A phenylalanine, the first of an adjacent pair on one helix, marks the site studied here on a cyclic nucleotide-binding domain-containing protein from Enterobacteriaceae. The binder was a 64-residue minibinder. All structures and binding effects were computed rather than measured, and may be mistaken.

Target sequence: MLSETQIIQEDDYLYRQGQVVDRLIMVQSGRISLRYSAENGRRFQLGAMECDEQLFGEMEFFTGYRCQLDIVAEEPLTVAVCNCDRLEEALNRHPRLAIFFASAMAVDYQDMLEIFLHRMLYPIVHNVAYDLYRQHQD

Starting binder sequence: MSLSEEALEFLKEKAEEMQAELKEKGVDITFNVKSKKSSKDVYELLLALLFIAVLYLIAKDDEE

Predicted complex (target, then binder):
Amino acid sequence: MLSETQIIQEDDYLYRQGQVVDRLIMVQSGRISLRYSAENGRRFQLGAMECDEQLFGEMEFFTGYRCQLDIVAEEPLTVAVCNCDRLEEALNRHPRLAIFFASAMAVDYQDMLEIFLHRMLYPIVHNVAYDLYRQHQD
Amino acid sequence: MSLSEEALEFLKEKAEEMQAELKEKGVDITFNVKSKKSSKDVYELLLALLFIAVLYLIAKDDEE
């Protein structure tokens, strides 16, 4: 049977840190919080996020990595769920979808890389320009 | 045109059909492509549409 819409209640987990990700979850709308527990026992509230048809779990499906954060509902959430075994079967029967997933994730990677490069280059250019400016004022 | 742009265009065109068929099969997912804000990141929109397409194709496959 197809995955039906479900309700995740306030304070319930979409995923727990360290969990094997065996299903994708799409949140219709609502707020979630992200939390991280470090090895030294400290817990960090990384922030809250407003979801608007937001998919979770796709990266872990492709990498096999365990979830790296607690993802917790801050209010009741309506979600749709797809089991990873069913996802894999669907992608095998419809391989164009796998190509499109790969393309989406490649765009995400390149956008993040672009941001990182600009932050690295921007401070360097400013420092060099500032040093040159100071030298010519004498 | 990039693969992500082709996928997005194709999936947006099919979104209403896929949602209507999923609703008939008991999967009531509200996804309003036309009212989506244009500032949403391309990958986020594409991932949502791909998830809907996966559910739609699973439903079609299960009818066999």

Initially, the binder's second helix laid Leu47, Leu50, Phe51 and Val54 against a largely nonpolar surface running from target Phe100 and Phe101 to the neighbouring strands. Each round swapped binder residues in the best design so far, termed the parent.

## Round 1

Ser4→Ala/Leu47→Arg/Leu50→Gly/Ala59→Tyr made predicted binding far weaker, and the parent was kept. No reliable bound arrangement emerged, so new contacts could not be assessed. Binder Leu47 and Leu50 had both rested on target Phe101. Glycine offers no side chain and destabilizes helices, which may have contributed, but no swap was isolated.

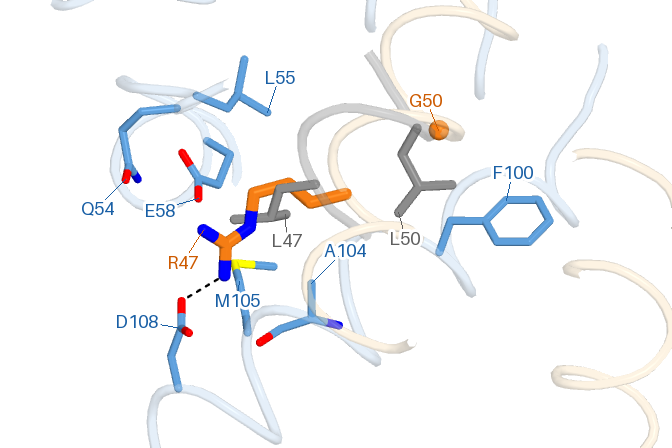
Leu47→Arg/Leu50→Gly near target Leu55, Glu58 and Phe100, with old side chains gray, new ones orange and target residues blue. In every panel, a dashed line is a polar contact in that particular model; only those that persist from model to model count as bonds in the text.

## Round 2

With Leu45→Lys/Leu47→Lys/Leu55→Lys, the predicted verdict was improvement, giving a new parent. The binder shifted, and Lys45 formed salt bridges with target Asp52 and Glu53, where leucine had made no stable contact. Binder Lys47 still lay against target Phe101 and Ala104 while pairing with Glu58 and Asp108. Binder Lys55 stayed on target Cys82 and hydrogen-bonded to the Val81 backbone. Lysine plausibly suited these places because its hydrocarbon stem can pack while its charged tip reaches polar partners.

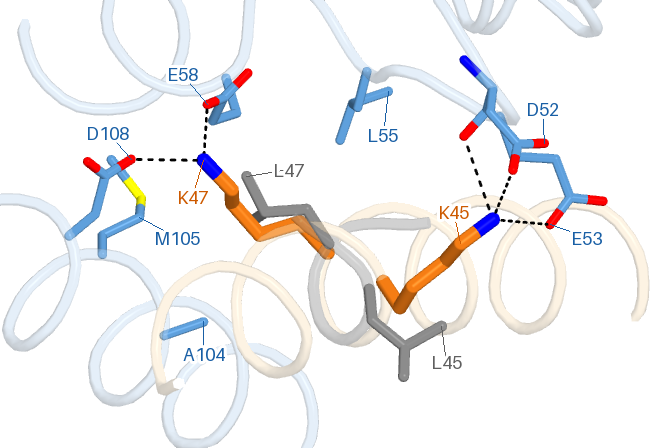
Leu47→Lys/Leu45→Lys beside target Asp52, Glu53, Glu58 and Asp108.

## Round 3

Phe10→Tyr/Leu11→Ile/Leu22→Ser/Lys55→Asn was predicted to reduce affinity and was discarded. The binder moved, and its residue 10 left target Ser103 and Val107 for Leu97 and Phe100. Binder residues 11 and 22 lost their hold on target Val107 and Leu97, respectively. The shorter Asn55 only grazed the target, without lysine's backbone hydrogen bond.

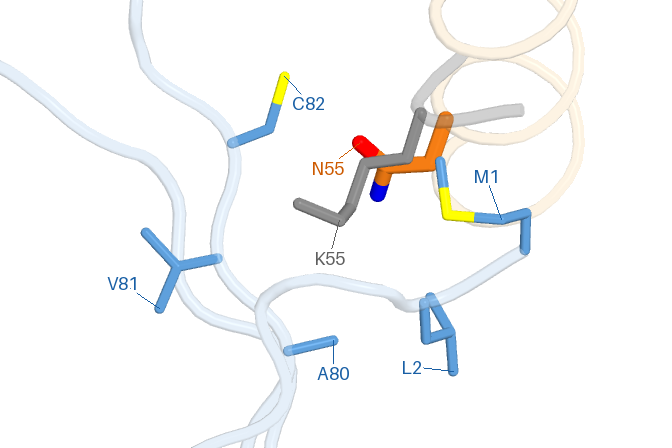
Lys55→Asn near target Ala80, Val81 and Cys82.

## Round 4

Computed against the parent, Met18→Leu/Leu50→Thr was positive for binding and was adopted. Binder Leu18 touched target Phe100 as methionine had. The smaller Thr50 kept target Phe100 and Phe101 but released Leu97, which binder Val54 picked up. The helix may have settled more comfortably, although the contacts did not clearly explain the gain.

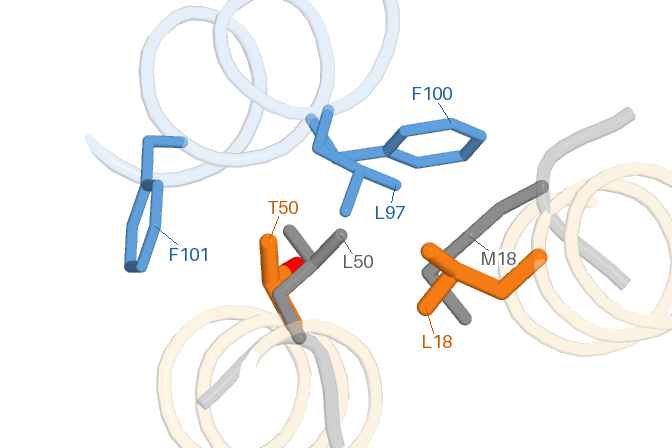
Leu50→Thr/Met18→Leu beside target Leu97, Phe100 and Phe101.

## Round 5

Lys25→Arg/Phe51→Val was strongly unfavorable in the prediction and was dropped. Binder Arg25 preserved lysine's hydrogen bond to target His94. Binder Phe51 had filled a pocket of target Leu24, Met26, Leu55, Ala80, Val81 and Cys82, whereas valine reached only Leu55 and nearby Phe101. An underfilled pocket was the likelier cause.

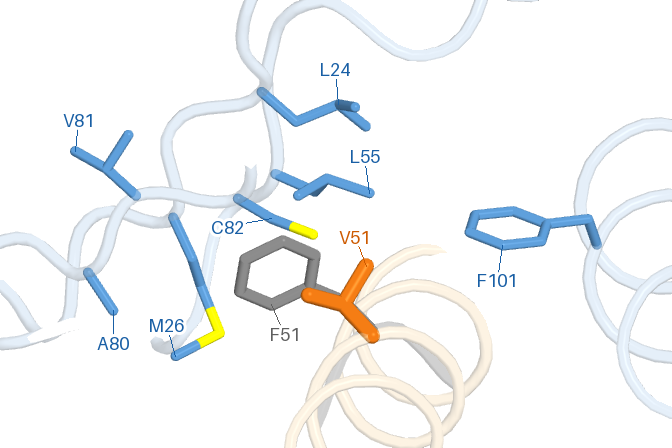
Phe51→Val among target Leu24, Met26, Leu55 and Cys82.

## Round 6

For Phe51→Met/Leu57→Ile/Asp61→His, binding was expected to be far weaker than the parent's, so the parent stayed. Binder Met51 reached most of the pocket, but missed target Val81 and lacked a broad, rigid ring. Binder Ile57 lost target Leu97. His61 hydrogen-bonded to target Arg93, giving up aspartate's salt bridge there and its bond to His94. Any of these losses could have mattered.

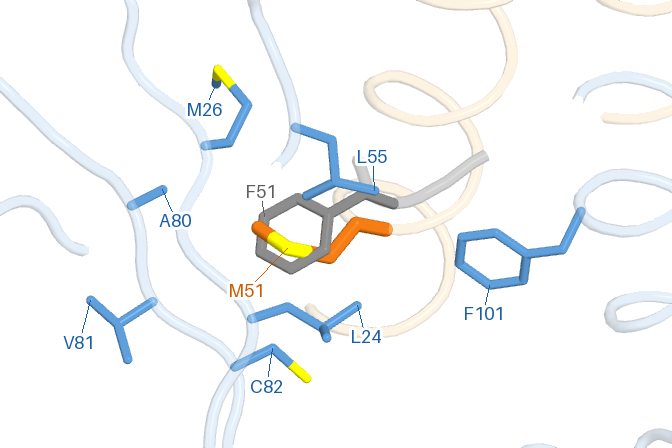
Phe51→Met among target Leu24, Met26, Ala80 and Val81.

## Round 7

Leu18→Met/Glu21→Asp/Tyr43→Ala weakened modelled binding and was not retained. The binder shifted, separating its residue 18 from target Phe100 and its residue 21 from Arg96. Binder Ala43 still touched target Val107 but, unlike tyrosine, did not reach Asp108, and had no polar group to offer it.

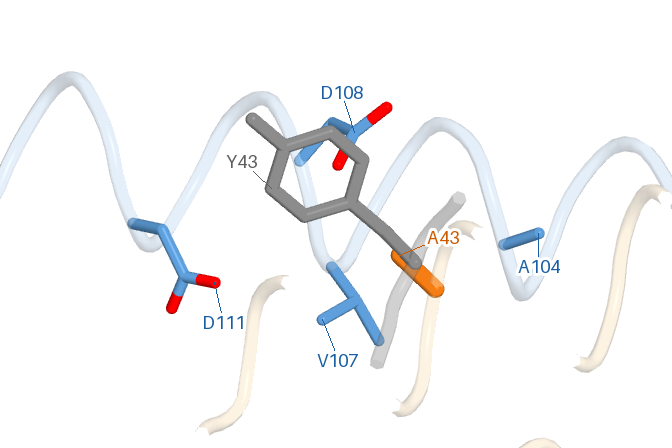
Tyr43→Ala near target Val107 and Asp108.

## Round 8

Introducing Lys45→Tyr/Leu57→Gln/Asp61→Trp impaired predicted binding, leaving the parent in place. Binder Tyr45 forfeited the salt bridge to target Glu53. Gln57 gained a hydrogen bond to target His94 but left Leu97. Trp61 lay against target Glu89, Ala90 and Arg93 without pairing with the arginine's charge. The added bulk apparently did not repay the lost salt bridges.

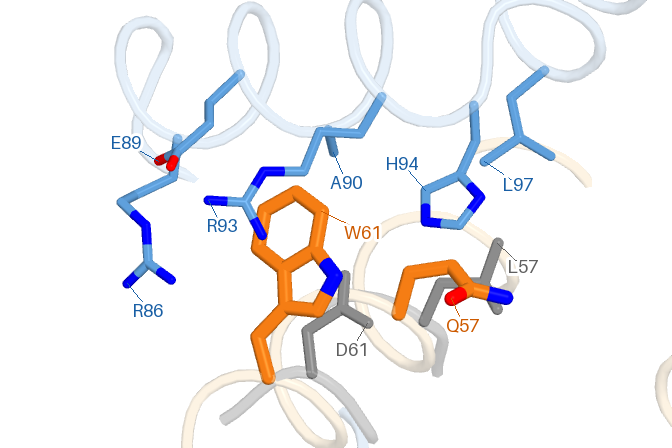
Asp61→Trp/Leu57→Gln beside target Arg93, His94 and Leu97.

## Round 9

Ser4→Gln/Tyr43→Ser enhanced computed affinity and became the parent. Binder residue 4, which had merely brushed target Gln137, made no lasting contact as glutamine. Where tyrosine had leaned on target Val107 and Asp108, binder Ser43 kept Val107 and hydrogen-bonded to Asp108 and the Ala104 backbone. Its short hydroxyl arm, absent from alanine, probably suited this close approach between helices.

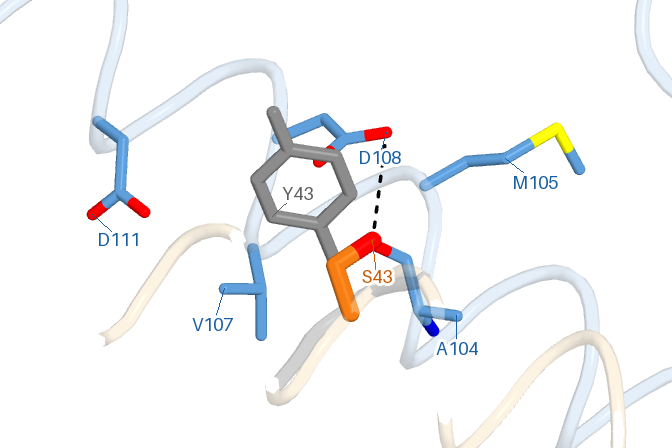
Tyr43→Ser beside target Ala104, Val107 and Asp108.

## Round 10

Relative to the parent, Ser39→Arg/Ser43→Asp/Lys47→Glu was computed to be negative for binding and was set aside. Binder Arg39 traded a hydrogen bond to target Asp111 for salt bridges with Asp111 and Glu114. However, Asp43 placed negative charge near target Asp108 and Asp111, and Glu47 faced target Glu58 without lysine's salt bridges. Repulsion from this acidic patch likely outweighed the arginine's gains.

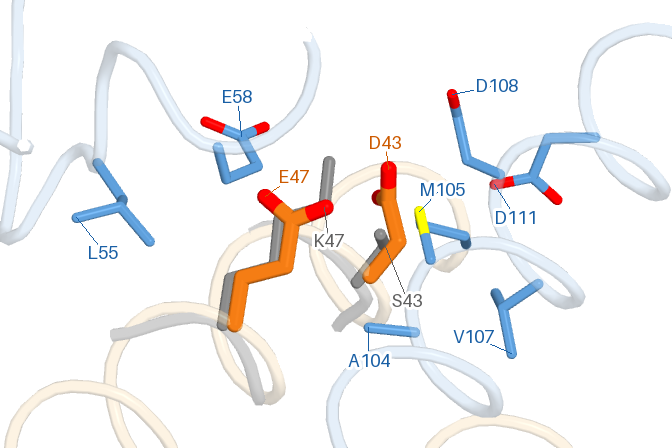
Lys47→Glu/Ser43→Asp facing target Glu58, Asp108 and Asp111.

## Round 11

Leu3→Asn/Asp61→Glu had essentially no predicted effect, and the parent was unchanged. Binder residue 3 lost only a glancing contact with target Glu114. Glu61 preserved the salt bridge to target Arg93 and the hydrogen bond to His94, suggesting that either acid could serve.

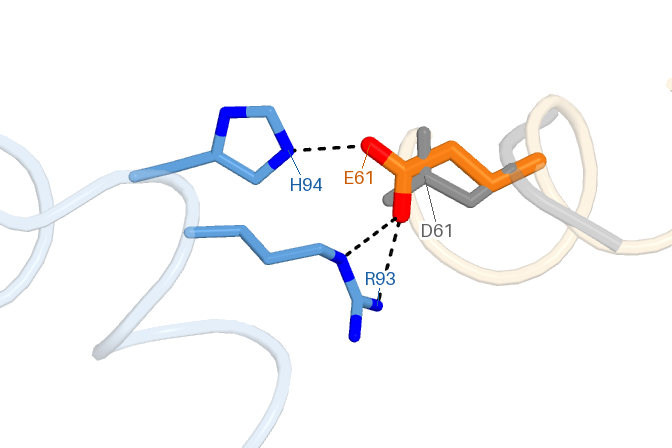
Asp61→Glu beside target Arg93 and His94.

## Round 12

Lys40→Ala/Glu44→Lys/Tyr56→Lys was expected to bind about as well as the parent and was not adopted. Binder Lys40 had scarcely reached target Asp111, so alanine sacrificed little. Residue 44 rested on target Gln54 with either charge. Binder Lys56 lost tyrosine's packing on target Met1 but kept the hydrogen bond to its backbone.

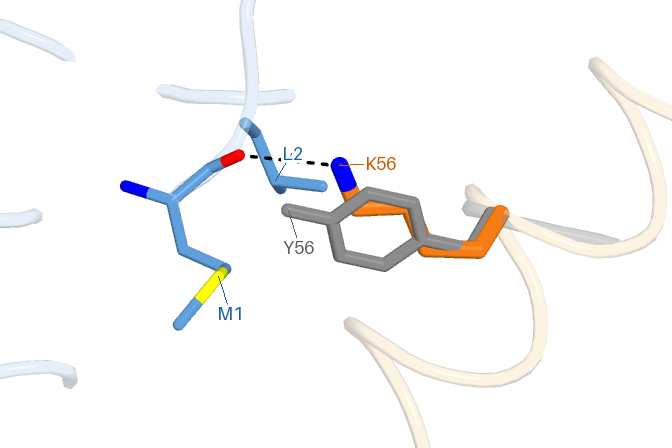
Tyr56→Lys near target Met1 and Leu2.

## Round 13

Glu17→Ile/Leu46→Glu/Lys47→His made predicted binding much weaker and was rejected. The complex could not be modelled with confidence. In the parent, binder Glu17 had touched target Phe100, Leu46 had covered Ser103 and Ala104, and Lys47 had bridged Glu58 and Asp108. Burying an acid at 46 and substituting a shorter, mostly neutral residue at 47 were both plausible liabilities.

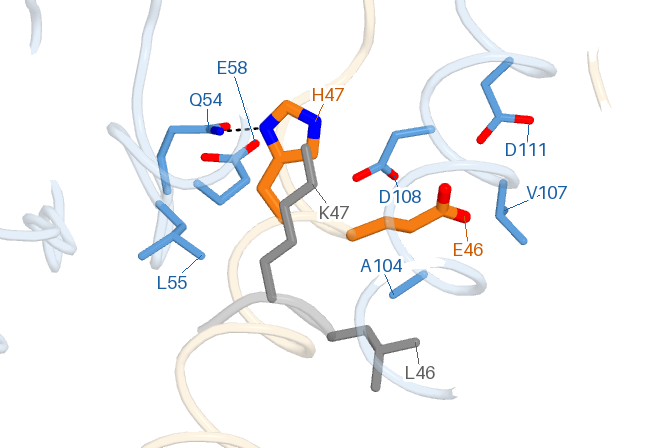
Lys47→His/Leu46→Glu near target Glu58, Ala104 and Asp108.

## Round 14

With Lys36→Ile/Glu44→Lys/Asp61→Glu, the computed verdict was improvement, and all three swaps were carried forward. Binder loop residue 36 had no stable target contact before or after. Lys44 stayed on target Gln54, and Glu61 kept Arg93 and His94; both swaps had appeared in neutral rounds. Elsewhere, binder Val42 gained target Val107 and Leu46 gained Phe100, while two polar contacts lapsed. The contacts left the improvement largely unexplained.

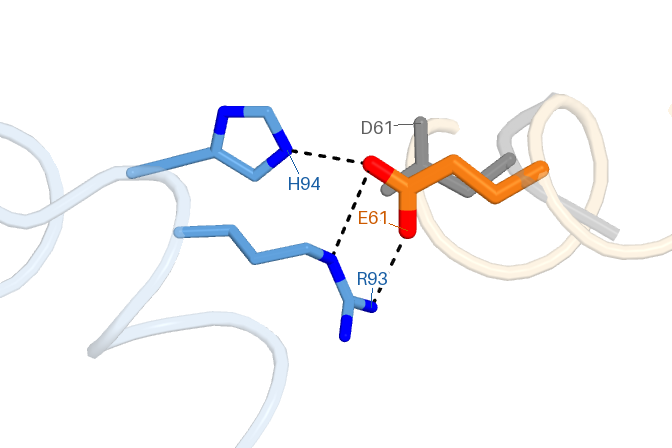
Asp61→Glu next to target Arg93 and His94.

## Round 15

Lys14→Arg/Asp62→Leu was predicted to reduce affinity sharply and was discarded. Binder Arg14 kept target Phe100 and added a hydrogen bond to Ser103. Leu62 made no stable contact, whereas aspartate had paired with target Arg86. Loss of that salt bridge was the more evident explanation, though it was not tested alone.

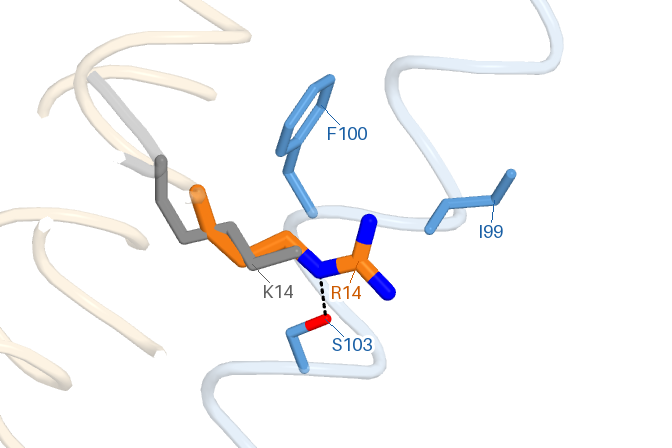
Lys14→Arg beside target Phe100 and Ser103.

## Round 16

Against the parent, Leu3→Asn/Glu21→Asp/Val42→Met/Glu61→Asp was computed to be positive for binding and replaced it. Binder Asn3 and Met42 made no lasting contacts, giving up slight contact with target Glu114 and packing on Val107, respectively. Asp21 left target Phe100 but, unlike in round 7, held the Arg96 salt bridge. Asp61 kept its polar partners and again lay against target Arg93. Binder Ala7, Phe10 and Leu11 gained contacts with target Ser103 or Val107, so better seating of the first helix may have helped.

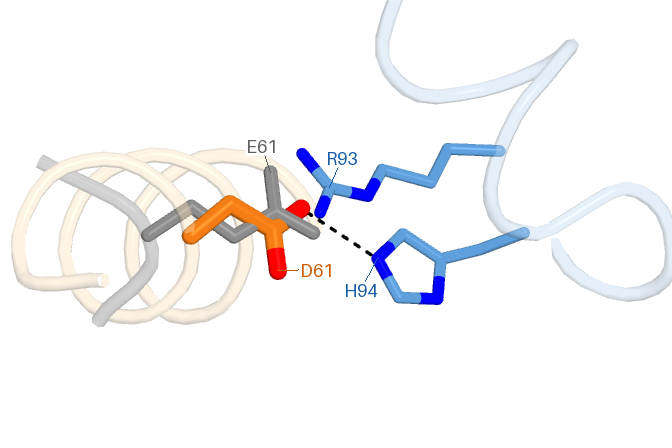
Glu61→Asp beside target Arg93 and His94.

## Round 17

Asp21→Tyr/Lys44→Tyr/Thr50→Tyr/Val54→Leu was modelled as unfavorable and was dropped. Binder Tyr21 exchanged the salt bridge to target Arg96 for packing and a hydrogen bond to His94, while Tyr44 stayed on target Gln54. Tyr50 lost target Phe100, and Leu54 extended beyond target Leu87 to Ala90, Leu91 and Leu97. Binder Lys25 also lost its bond to target His94, suggesting that the added bulk disturbed neighbouring interactions.

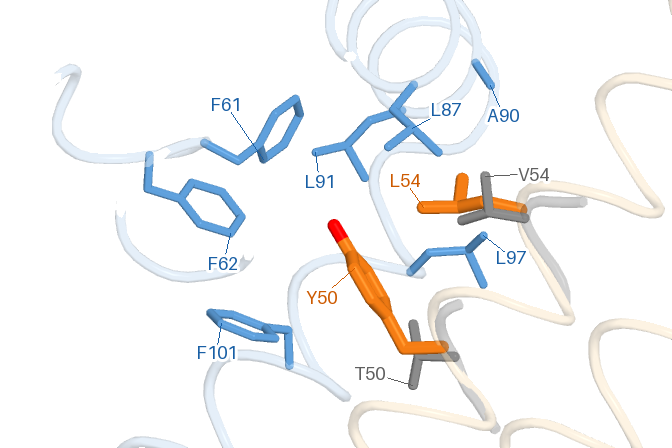
Thr50→Tyr/Val54→Leu among target Leu87, Leu91, Leu97 and Phe101.

## Round 18

For Lys40→Phe/Val54→Ile, expected binding was on par with the parent's, and the parent was retained. Binder Phe40, like lysine, only skimmed target Asp111. Ile54 kept target Leu87 and added Phe101, so an extra carbon seemed tolerated without clear benefit.

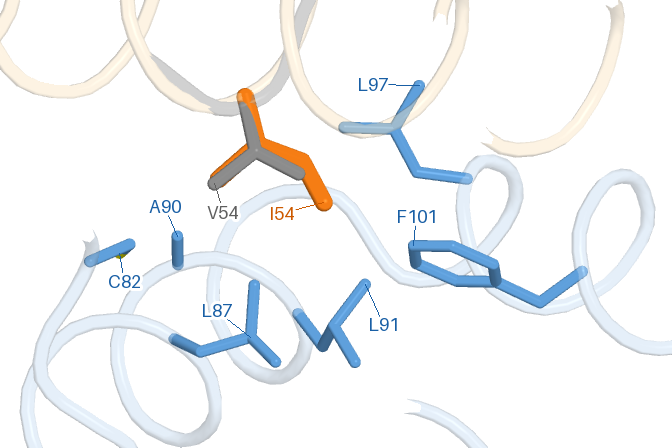
Val54→Ile near target Leu87 and Phe101.

## Resulting design and site preferences

The best design came from round 16 and incorporated the gains of rounds 2, 4, 9 and 14. It was predicted to bind far better than the starting binder, with a confidently modelled interface.

Final binder sequence: MSNQEEALEFLKEKAEELQADLKEKGVDITFNVKSIKSSKDMSKKLKALTFIAVKYLIAKDDEE

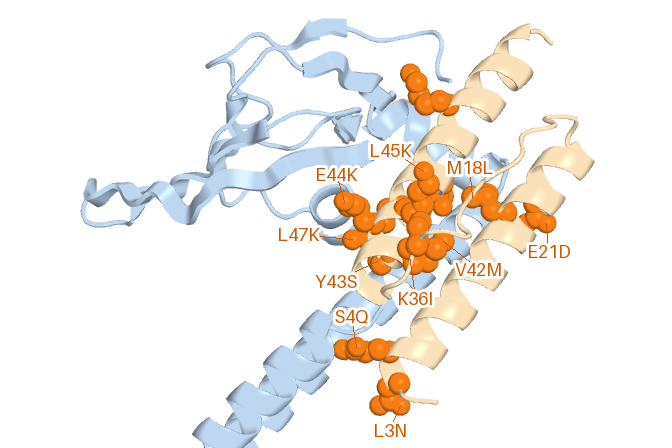
The whole final complex, with the target pale blue, the binder pale orange and side chains that differ from the start as orange spheres.

Because swaps came in groups, individual preferences remained inferences. The predictions favored a nonpolar centre, with binder Phe51 filling the pocket around target Leu24, Met26 and Leu55. Binder Leu18, Leu46 and a compact Thr50 covered target Phe100, valine or isoleucine at 54 met Leu87, and Leu57 met Leu97.

Around this centre, they favored matched polar groups: binder Lys47 between target Glu58 and Asp108, Ser43 bonded to Asp108 and the Ala104 backbone, Lys45 by Glu53, and Lys55 reaching the Val81 backbone. Acids at binder positions 21, 61 and 62 suited target Arg96, Arg93 and Arg86, respectively. The predictions disfavored variants that replaced the ring at 51, put acids at 43, 46 or 47, crowded position 50, or traded salt bridges for uncharged bulk.